Engineer: The target is the molybdopterin synthase sulfur carrier subunit from Mortierellaceae: MTQHFKVLYFASAKDASKTDGDKFEWSDNINAEALTKLLLERHPDLAPILKISMFAVNMEYMDQDNSWTVQPGDEVAIIPPVSGG

The starting binder is an antibody Fv: VH: EVQLVQSGAEVKKPGASVKVSCKASGYTFTKHPMHWVRQAPGQGLEWIGGIYIIIGATKYRQKFQGRVTMTADTSTSTVYMELSSLRSEDTAVYYCARDTRFYHGGGTYLTIGVWGQGTLVTVSS VL: DVQVTQSPSSLSASVGDRVTITCRSSQSIDDPYSDNTLSWYLHKPGKAPQLLIYEVSNRASGVPDRFSGSGSGTDFTLTISSLQPEDFATYYCMQKDLITYTFGQGTKVEIK

What does the site look like?

Analyst: With residues numbered sequentially along each chain, the heavy chain's CDR-H2 covers a hydrophobic patch of target Phe10, Met59, Tyr61 and Ile79, while CDR-H3 lies against target Asn58 and Glu75. The light chain's CDR-L3 rests on target Leu8, Asp20 and Gly21. Salt bridges reach target Lys6, Asp20, Glu60 and Glu75. All structures and effects on binding here are judgements from a structure prediction model, not measurements.

Engineer: Take the start as the incumbent, the design to beat. Light-chain Asp35 forms the salt bridge with target Lys6. How is binding affected by Asp35 to Phe?

Analyst: It isn't, really, in the prediction. The ring lies against target Lys6, Gly21, Asp22 and Lys23, so added packing may make up for the lost charge pair.

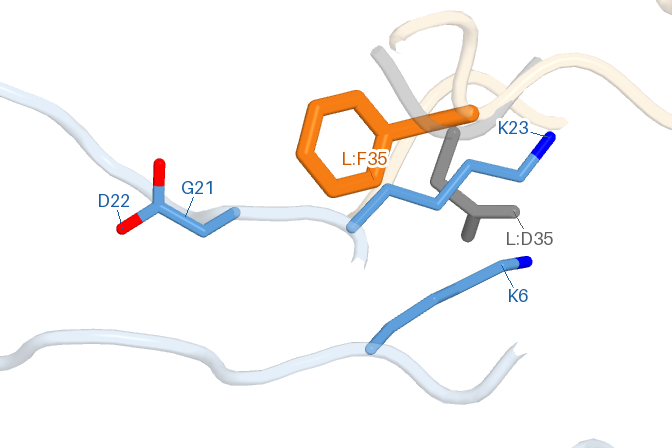
Light-chain Asp35 to Phe, with the old side chain gray, the new one orange, and target Lys6, Gly21, Asp22 and Lys23 blue. Throughout, dashed lines are the polar contacts of just the one model drawn; the text goes by what most predictions agree on, which may be fewer bonds.

Engineer: Heavy-chain Lys31, in CDR-H1, pairs with target Glu60. How would you characterise the impact of Lys31 to Arg on the bound state?

Analyst: The modelled bound state is about as stable as before. Arginine keeps both the packing and the salt bridge, suggesting that either positive side chain serves.

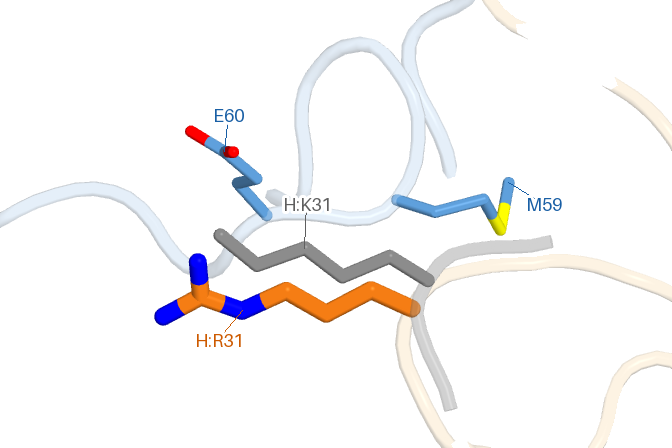
Heavy-chain Lys31 to Arg, with target Met59 and Glu60.

Engineer: Light-chain Pro32, in CDR-L1, only grazes target Lys23. Does Pro32 to Trp make this a better binder?

Analyst: No, it's predicted to be no different. Tryptophan reaches target Lys6, Asp22 and Lys23, but covering such polar residues with a ring probably earns little.

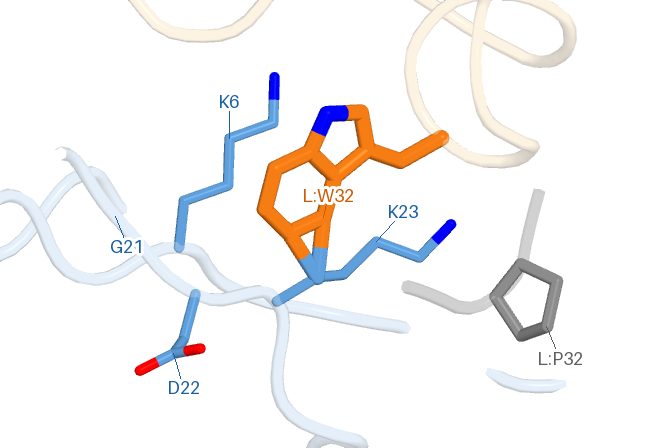
Light-chain Pro32 to Trp near target Lys6, Asp22 and Lys23, with the old binder laid onto the new pose.

Engineer: Light-chain Ile99, in CDR-L3, touches target Leu8 and Asp20. Does the Ile99 to Val design bind less well than the incumbent?

Analyst: No, it's expected to bind just as well. The shorter valine keeps target Leu8 and gives up Asp20, as does neighbouring light-chain Leu98. That packing against the aspartate seems dispensable.

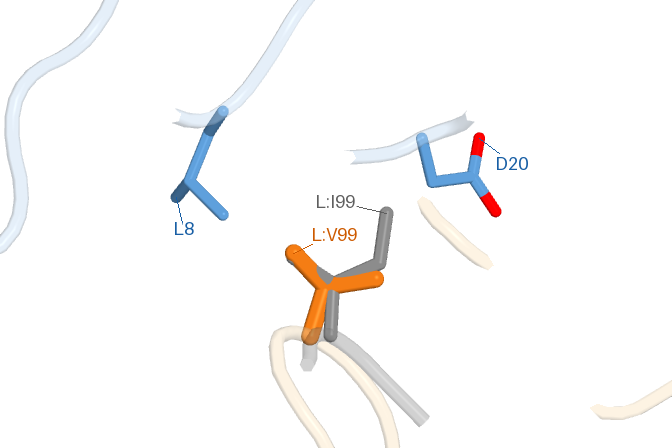
Light-chain Ile99 to Val, with target Leu8 and Asp20.

Engineer: Heavy-chain Lys31 and light-chain Asp35 bridge to target Glu60 and Lys6, respectively. Is Lys31 to His together with Asp35 to Glu likely to harm binding?

Analyst: Yes, it's predicted to be harmful, so the start remains the incumbent. The complex can't be placed reliably, which leaves no contacts to explain the loss or to assign it to either change.

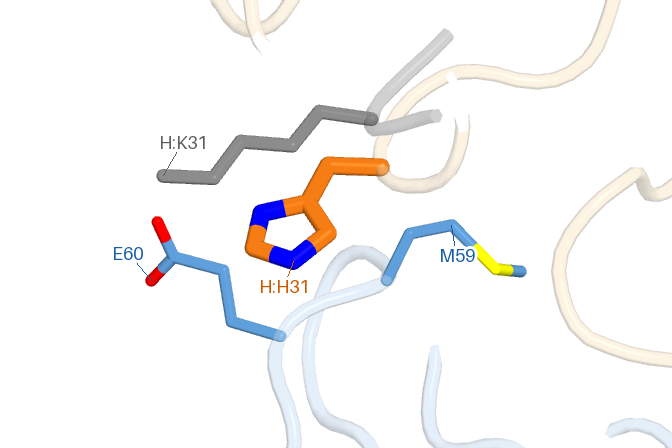
Heavy-chain Lys31 to His, with target Met59 and Glu60.

Engineer: Heavy-chain Gly106, in CDR-H3, just brushes target Gln71 and Pro72. What would you expect Gly106 to Trp to do to binding strength, if anything?

Analyst: Probably nothing, going by the prediction. The indole settles against target Gln3 and Pro72, perhaps too exposed there to add much.

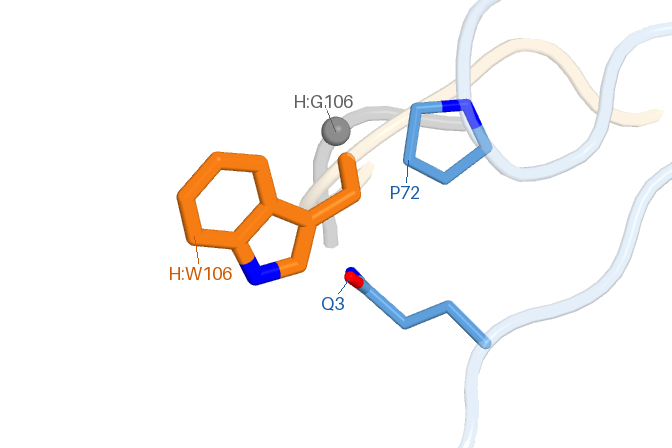
Heavy-chain Gly106 to Trp, with target Gln3 and Pro72.

Engineer: In the same loop, heavy-chain Arg101 leans on target Asn58 and hydrogen-bonds to its backbone. How is binding affected by Arg101 to Met?

Analyst: Hardly at all, as computed. Methionine keeps the packing without the hydrogen bond, so that bond appears unnecessary. Elsewhere, light-chain Leu98 meets target Leu8, and light-chain Lys96 nears the like-charged target Lys6. The incumbent is still the start.

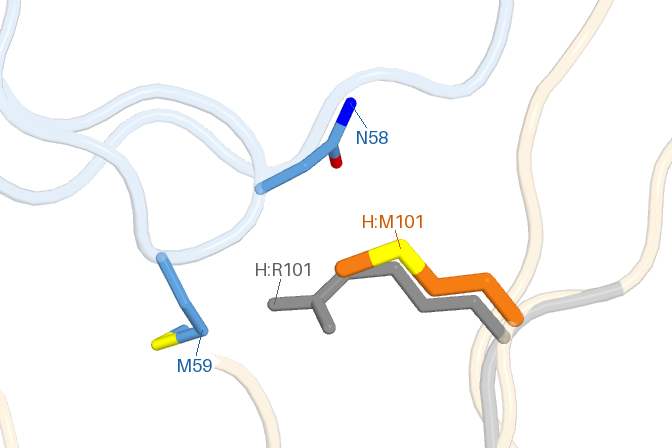
Heavy-chain Arg101 to Met, with target Asn58 and Met59.

Engineer: Heavy-chain Ala57, in CDR-H2, touches target Phe10, and heavy-chain Leu110, in CDR-H3, touches target Glu75. What do Ala57 to Glu and Leu110 to His together do to the bound state?

Analyst: It's predicted to be greatly stabilised, and this design becomes the incumbent. Glu57 still rests on target Phe10. His110 keeps the Glu75 contact and hydrogen-bonds to target Asn58 and the backbone of Gly73. A polar ring plausibly suits that polar spot better than leucine, but the changes come together, so neither gets sole credit.

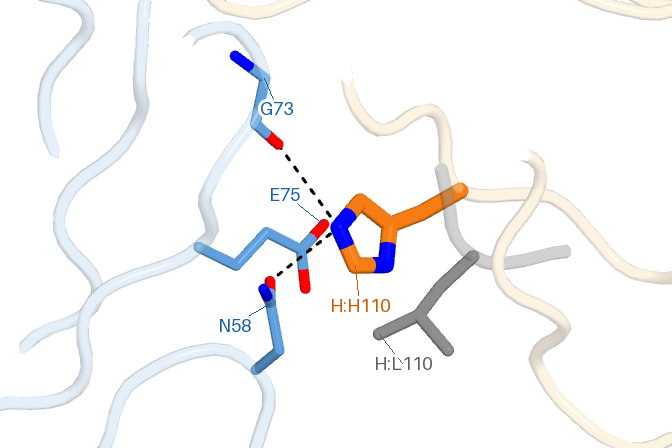
Heavy-chain Leu110 to His, with target Asn58, Gly73 and Glu75.

Engineer: Heavy-chain Ile54, in CDR-H2, sits on target Met59 and Tyr61. Does Ile54 to Leu make a better binder?

Analyst: Yes, the prediction says it does, and Leu54 joins the incumbent. It keeps both contacts and also reaches target Glu60. The two side chains are the same size, so moving the branch away from the backbone may simply give a better fit.

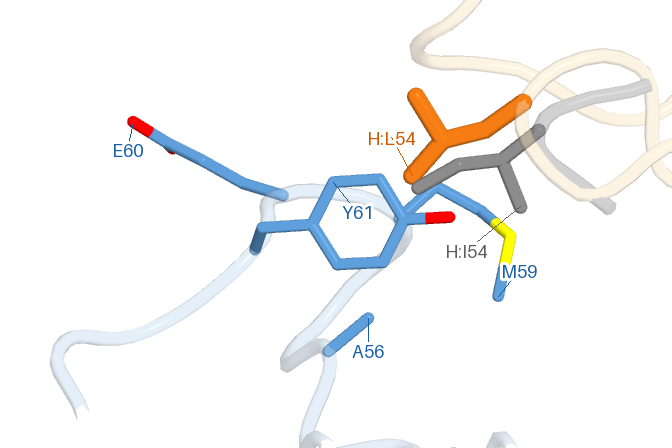
Heavy-chain Ile54 to Leu, with target Ala56, Met59, Glu60 and Tyr61.

Engineer: Heavy-chain Gly106 now makes glancing contact with target Gln3 and Pro72. Does the Gly106 to Tyr design bind less well than the incumbent?

Analyst: Yes, less well in the model, so glycine stays. Tyrosine lies against target Gln3, while light-chain Leu98 loses target Lys6. Bulk alone is a poor explanation, since tryptophan is tolerated here in the starting design, and the contacts leave the cause unclear.

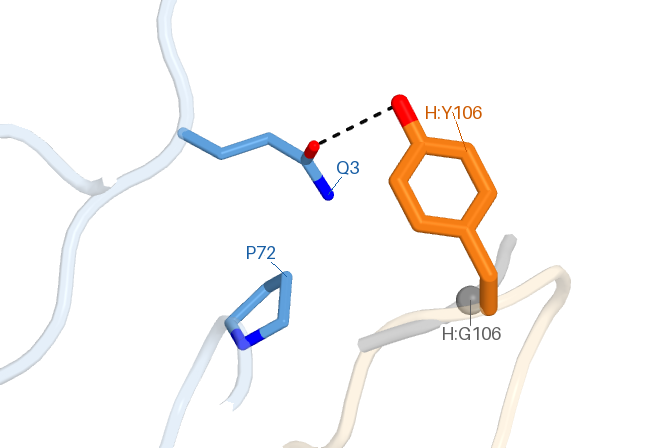
Heavy-chain Gly106 to Tyr, with target Gln3 and Pro72.

Engineer: Light-chain Pro32 still scarcely reaches target Lys23. Is Pro32 to Glu likely to be harmful?

Analyst: No, it's predicted to be neutral. Glutamate is also only at the fringe of the lysine and forms no salt bridge, which may be why the opposite charge brings nothing.

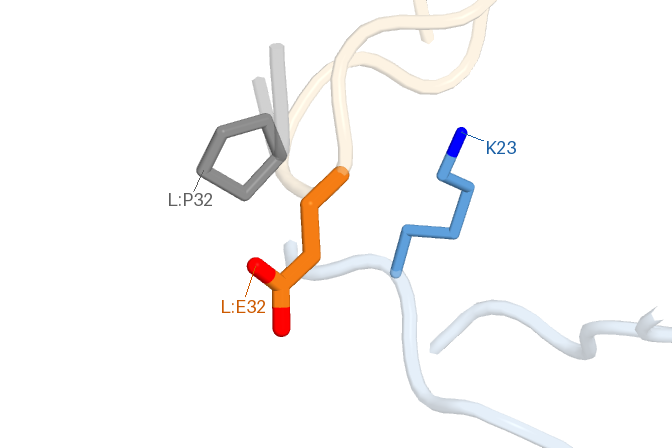
Light-chain Pro32 to Glu, with target Lys23.

Engineer: Heavy-chain Gly107, in CDR-H3, skims target Pro72. What would you expect Gly107 to Arg to do to binding?

Analyst: I'd expect it to strengthen binding, and Arg107 is carried forward. It makes fuller contact with target Pro72, and light-chain Leu98 picks up target Leu8. The long side chain probably supplies packing that glycine can't, and its charge may suit a stretch that includes target Asp74 and Glu75, although it forms no salt bridge.

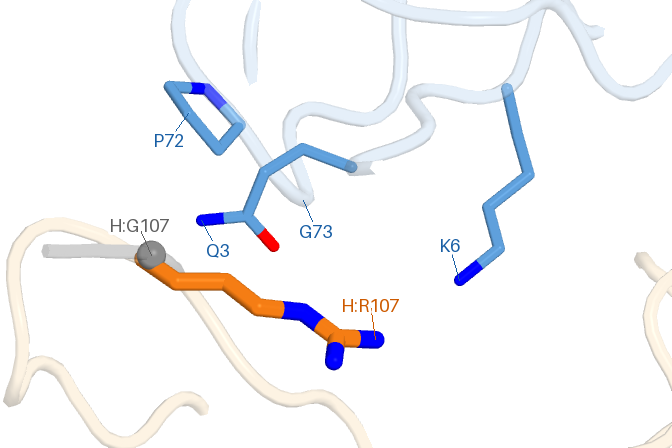
Heavy-chain Gly107 to Arg, with target Gln3, Lys6, Pro72 and Gly73.

Engineer: Heavy-chain Ile55 rests on target Phe10 and Ile79. Light-chain Asp35 pairs with target Lys6 but lies near the like-charged Glu75. How is binding affected by Ile55 to Tyr plus Asp35 to Phe?

Analyst: Negatively, by the prediction, so neither is kept. Tyr55 retains its partners, adds target Ala56, Met59, Tyr61 and Ala77, and hydrogen-bonds to the Met59 backbone. Phe35 again covers target Lys6 and Gly21 through Lys23. Since Phe35 alone is neutral in the starting design, suspicion falls on tyrosine crowding the patch, though the added contacts don't themselves explain the loss.

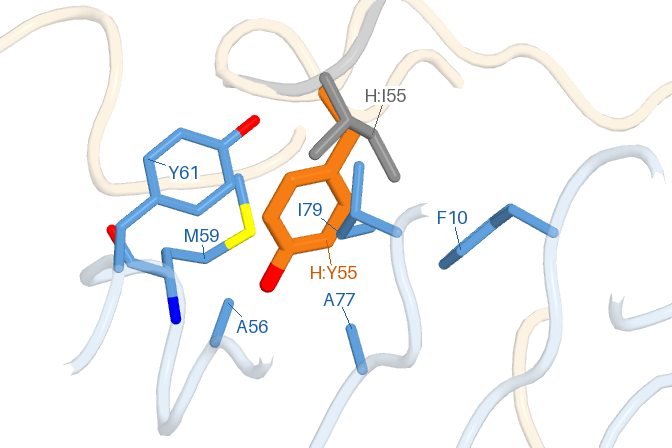
Heavy-chain Ile55 to Tyr, with target Phe10, Ala56, Met59, Tyr61, Ala77 and Ile79.

Engineer: Heavy-chain Arg107 lies against target Pro72. How would you characterise the impact of Arg107 to Glu on the bound state?

Analyst: The modelled bound state is destabilised, so arginine stays. Glutamate hydrogen-bonds to target His4 instead, and the binder shifts. Some contacts form, but heavy-chain Thr108 loses its backbone hydrogen bond with target Pro72, and heavy-chain Pro33 leaves target Met59. A negative charge may sit poorly beside the target's acidic stretch.

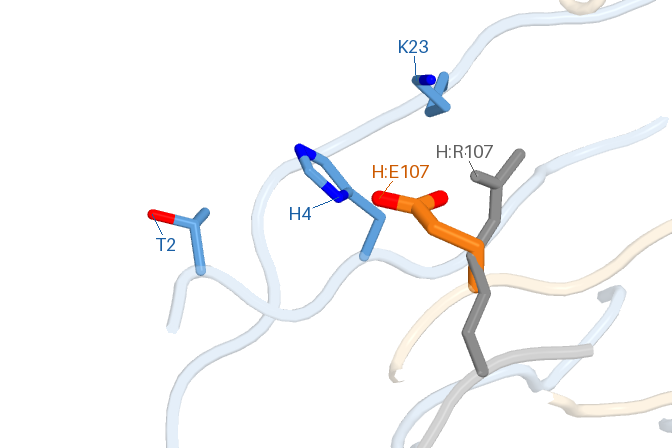
Heavy-chain Arg107 to Glu with target Thr2, His4 and Lys23, the old binder laid onto the new pose.

Engineer: Heavy-chain Leu54 touches target Met59 and Tyr61, and light-chain Ile99 touches target Leu8 and Asp20. Do Leu54 to Phe and Ile99 to Phe together make a better binder?

Analyst: No, a far worse one, as predicted by the model, and the incumbent stands. Both rings keep the old contacts, with Phe54 adding target Ile79 and Phe99 adding target Phe10. They may be too bulky to seat comfortably, but the blame can't be divided between them.

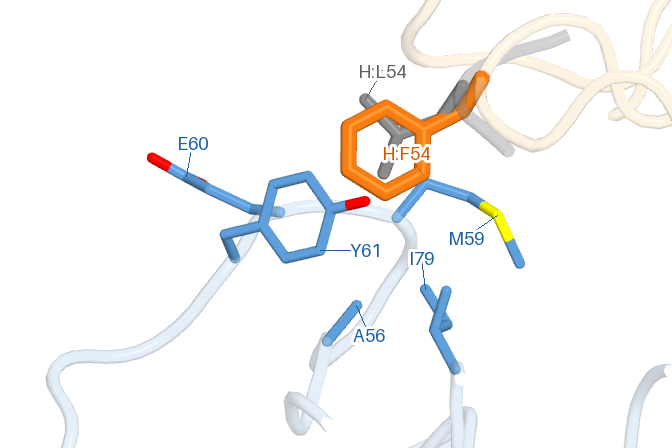
Heavy-chain Leu54 to Phe, with target Ala56, Met59, Glu60, Tyr61 and Ile79.

Engineer: Heavy-chain Tyr52, in CDR-H2, covers target Phe10 and Met59. Does the Tyr52 to Leu design bind less well than the incumbent?

Analyst: No, its computed binding is just as good. Leucine reaches both residues, suggesting that hydrophobic contact matters here more than the ring or hydroxyl. With no gain, tyrosine stays.

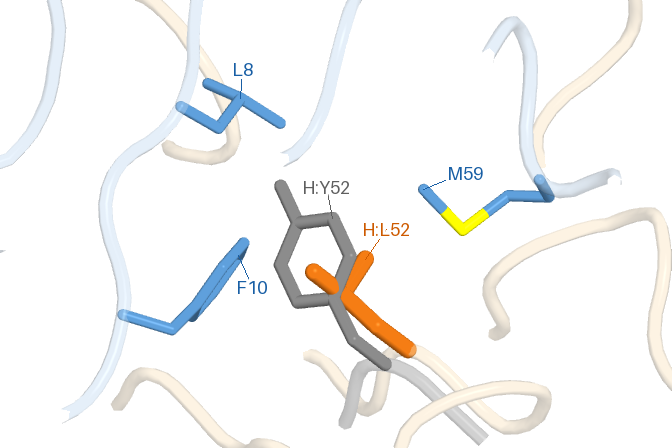
Heavy-chain Tyr52 to Leu, with target Leu8, Phe10 and Met59.

Engineer: Heavy-chain Glu57 touches target Phe10. Heavy-chain Thr108 touches target Gly73 and shares a backbone hydrogen bond with Pro72. Is Glu57 to Trp with Thr108 to Leu likely to be harmful?

Analyst: Yes, it's predicted to be very harmful, and both are dropped. The new residues keep those same contacts, while heavy-chain Tyr52 loses target Phe10. Tryptophan might be displacing it, but that hardly accounts for so large a loss, and Leu108 could also be responsible.

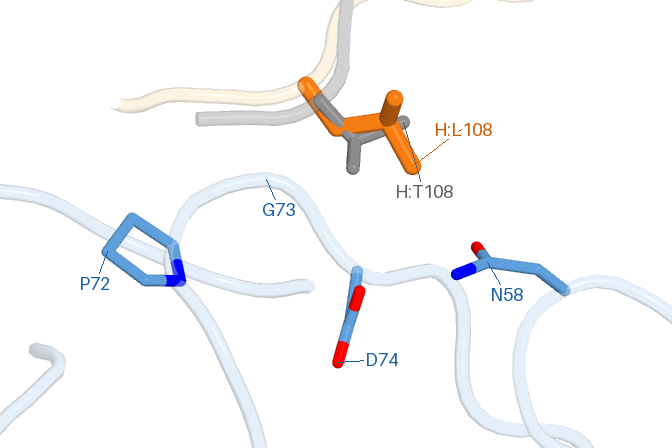
Heavy-chain Thr108 to Leu, with target Asn58, Pro72, Gly73 and Asp74.

Engineer: Light-chain Ile99 still lies on target Leu8 and Asp20. What would you expect Ile99 to His to do to binding strength?

Analyst: I'd expect essentially nothing, so isoleucine stays. Histidine keeps both contacts, adds target Phe10 and hydrogen-bonds to the Asp20 backbone. The cost of taking a polar ring out of water may cancel those gains.

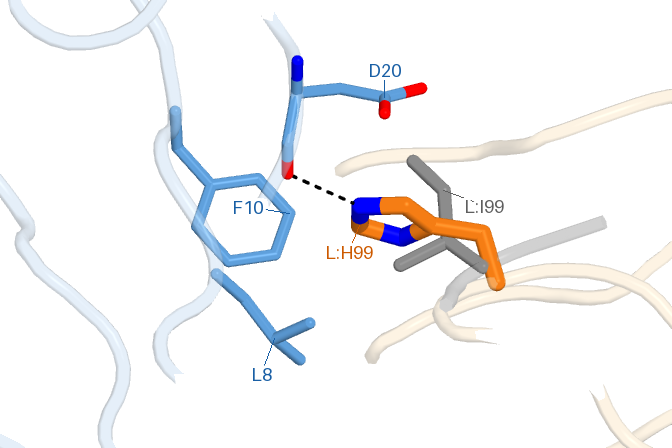
Light-chain Ile99 to His, with target Leu8, Phe10 and Asp20.

Engineer: Which design comes out best overall?

Analyst: The one with heavy-chain Ile54 to Leu, Ala57 to Glu, Gly107 to Arg and Leu110 to His, and the starting light chain. Its interface is modelled with confidence, and it's predicted to bind far better than the start: VH: EVQLVQSGAEVKKPGASVKVSCKASGYTFTKHPMHWVRQAPGQGLEWIGGIYILIGETKYRQKFQGRVTMTADTSTSTVYMELSSLRSEDTAVYYCARDTRFYHGGRTYHTIGVWGQGTLVTVSS VL: DVQVTQSPSSLSASVGDRVTITCRSSQSIDDPYSDNTLSWYLHKPGKAPQLLIYEVSNRASGVPDRFSGSGSGTDFTLTISSLQPEDFATYYCMQKDLITYTFGQGTKVEIK

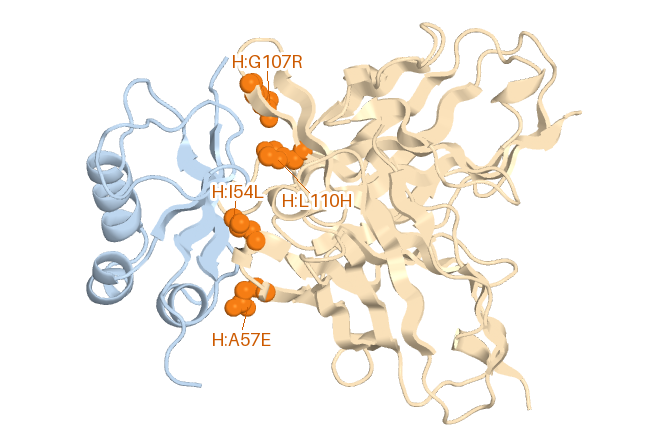
The whole final complex, with the target pale blue, the binder pale orange and the side chains that differ from the start as orange spheres.

Engineer: So what does this target want from a binder?

Analyst: Over target Phe10, Met59, Tyr61 and Ile79, the predictions favor medium-sized aliphatic side chains, namely heavy-chain Leu54 and Ile55, with either tyrosine or leucine at heavy-chain 52. The largest gain comes from heavy-chain Glu57 and His110 as a pair, one beside target Phe10 and the other hydrogen-bonding to the target's Gly73 backbone. At target Pro72, they favor heavy-chain Arg107 over glycine or glutamate, next to the backbone hydrogen bond from heavy-chain Thr108.

Around that core, heavy-chain Lys31 and Lys59 pair with target Glu60 and Asp20, and light-chain Asp35 and Lys96 pair with target Lys6 and Glu75, though the Asp35 bridge can be traded for packing. Light-chain Leu98 and Ile99 cover target Leu8, with valine or histidine also tolerated in place of the isoleucine.

The predictions argue against heavy-chain Tyr106 and Glu107, and against combining heavy-chain His31 with light-chain Glu35, or heavy-chain Tyr55 with light-chain Phe35. They weigh most heavily against heavy-chain Phe54 with light-chain Phe99, and heavy-chain Trp57 with Leu108. Large aromatic side chains often touch more of this target, yet no design that adds one is predicted to bind better.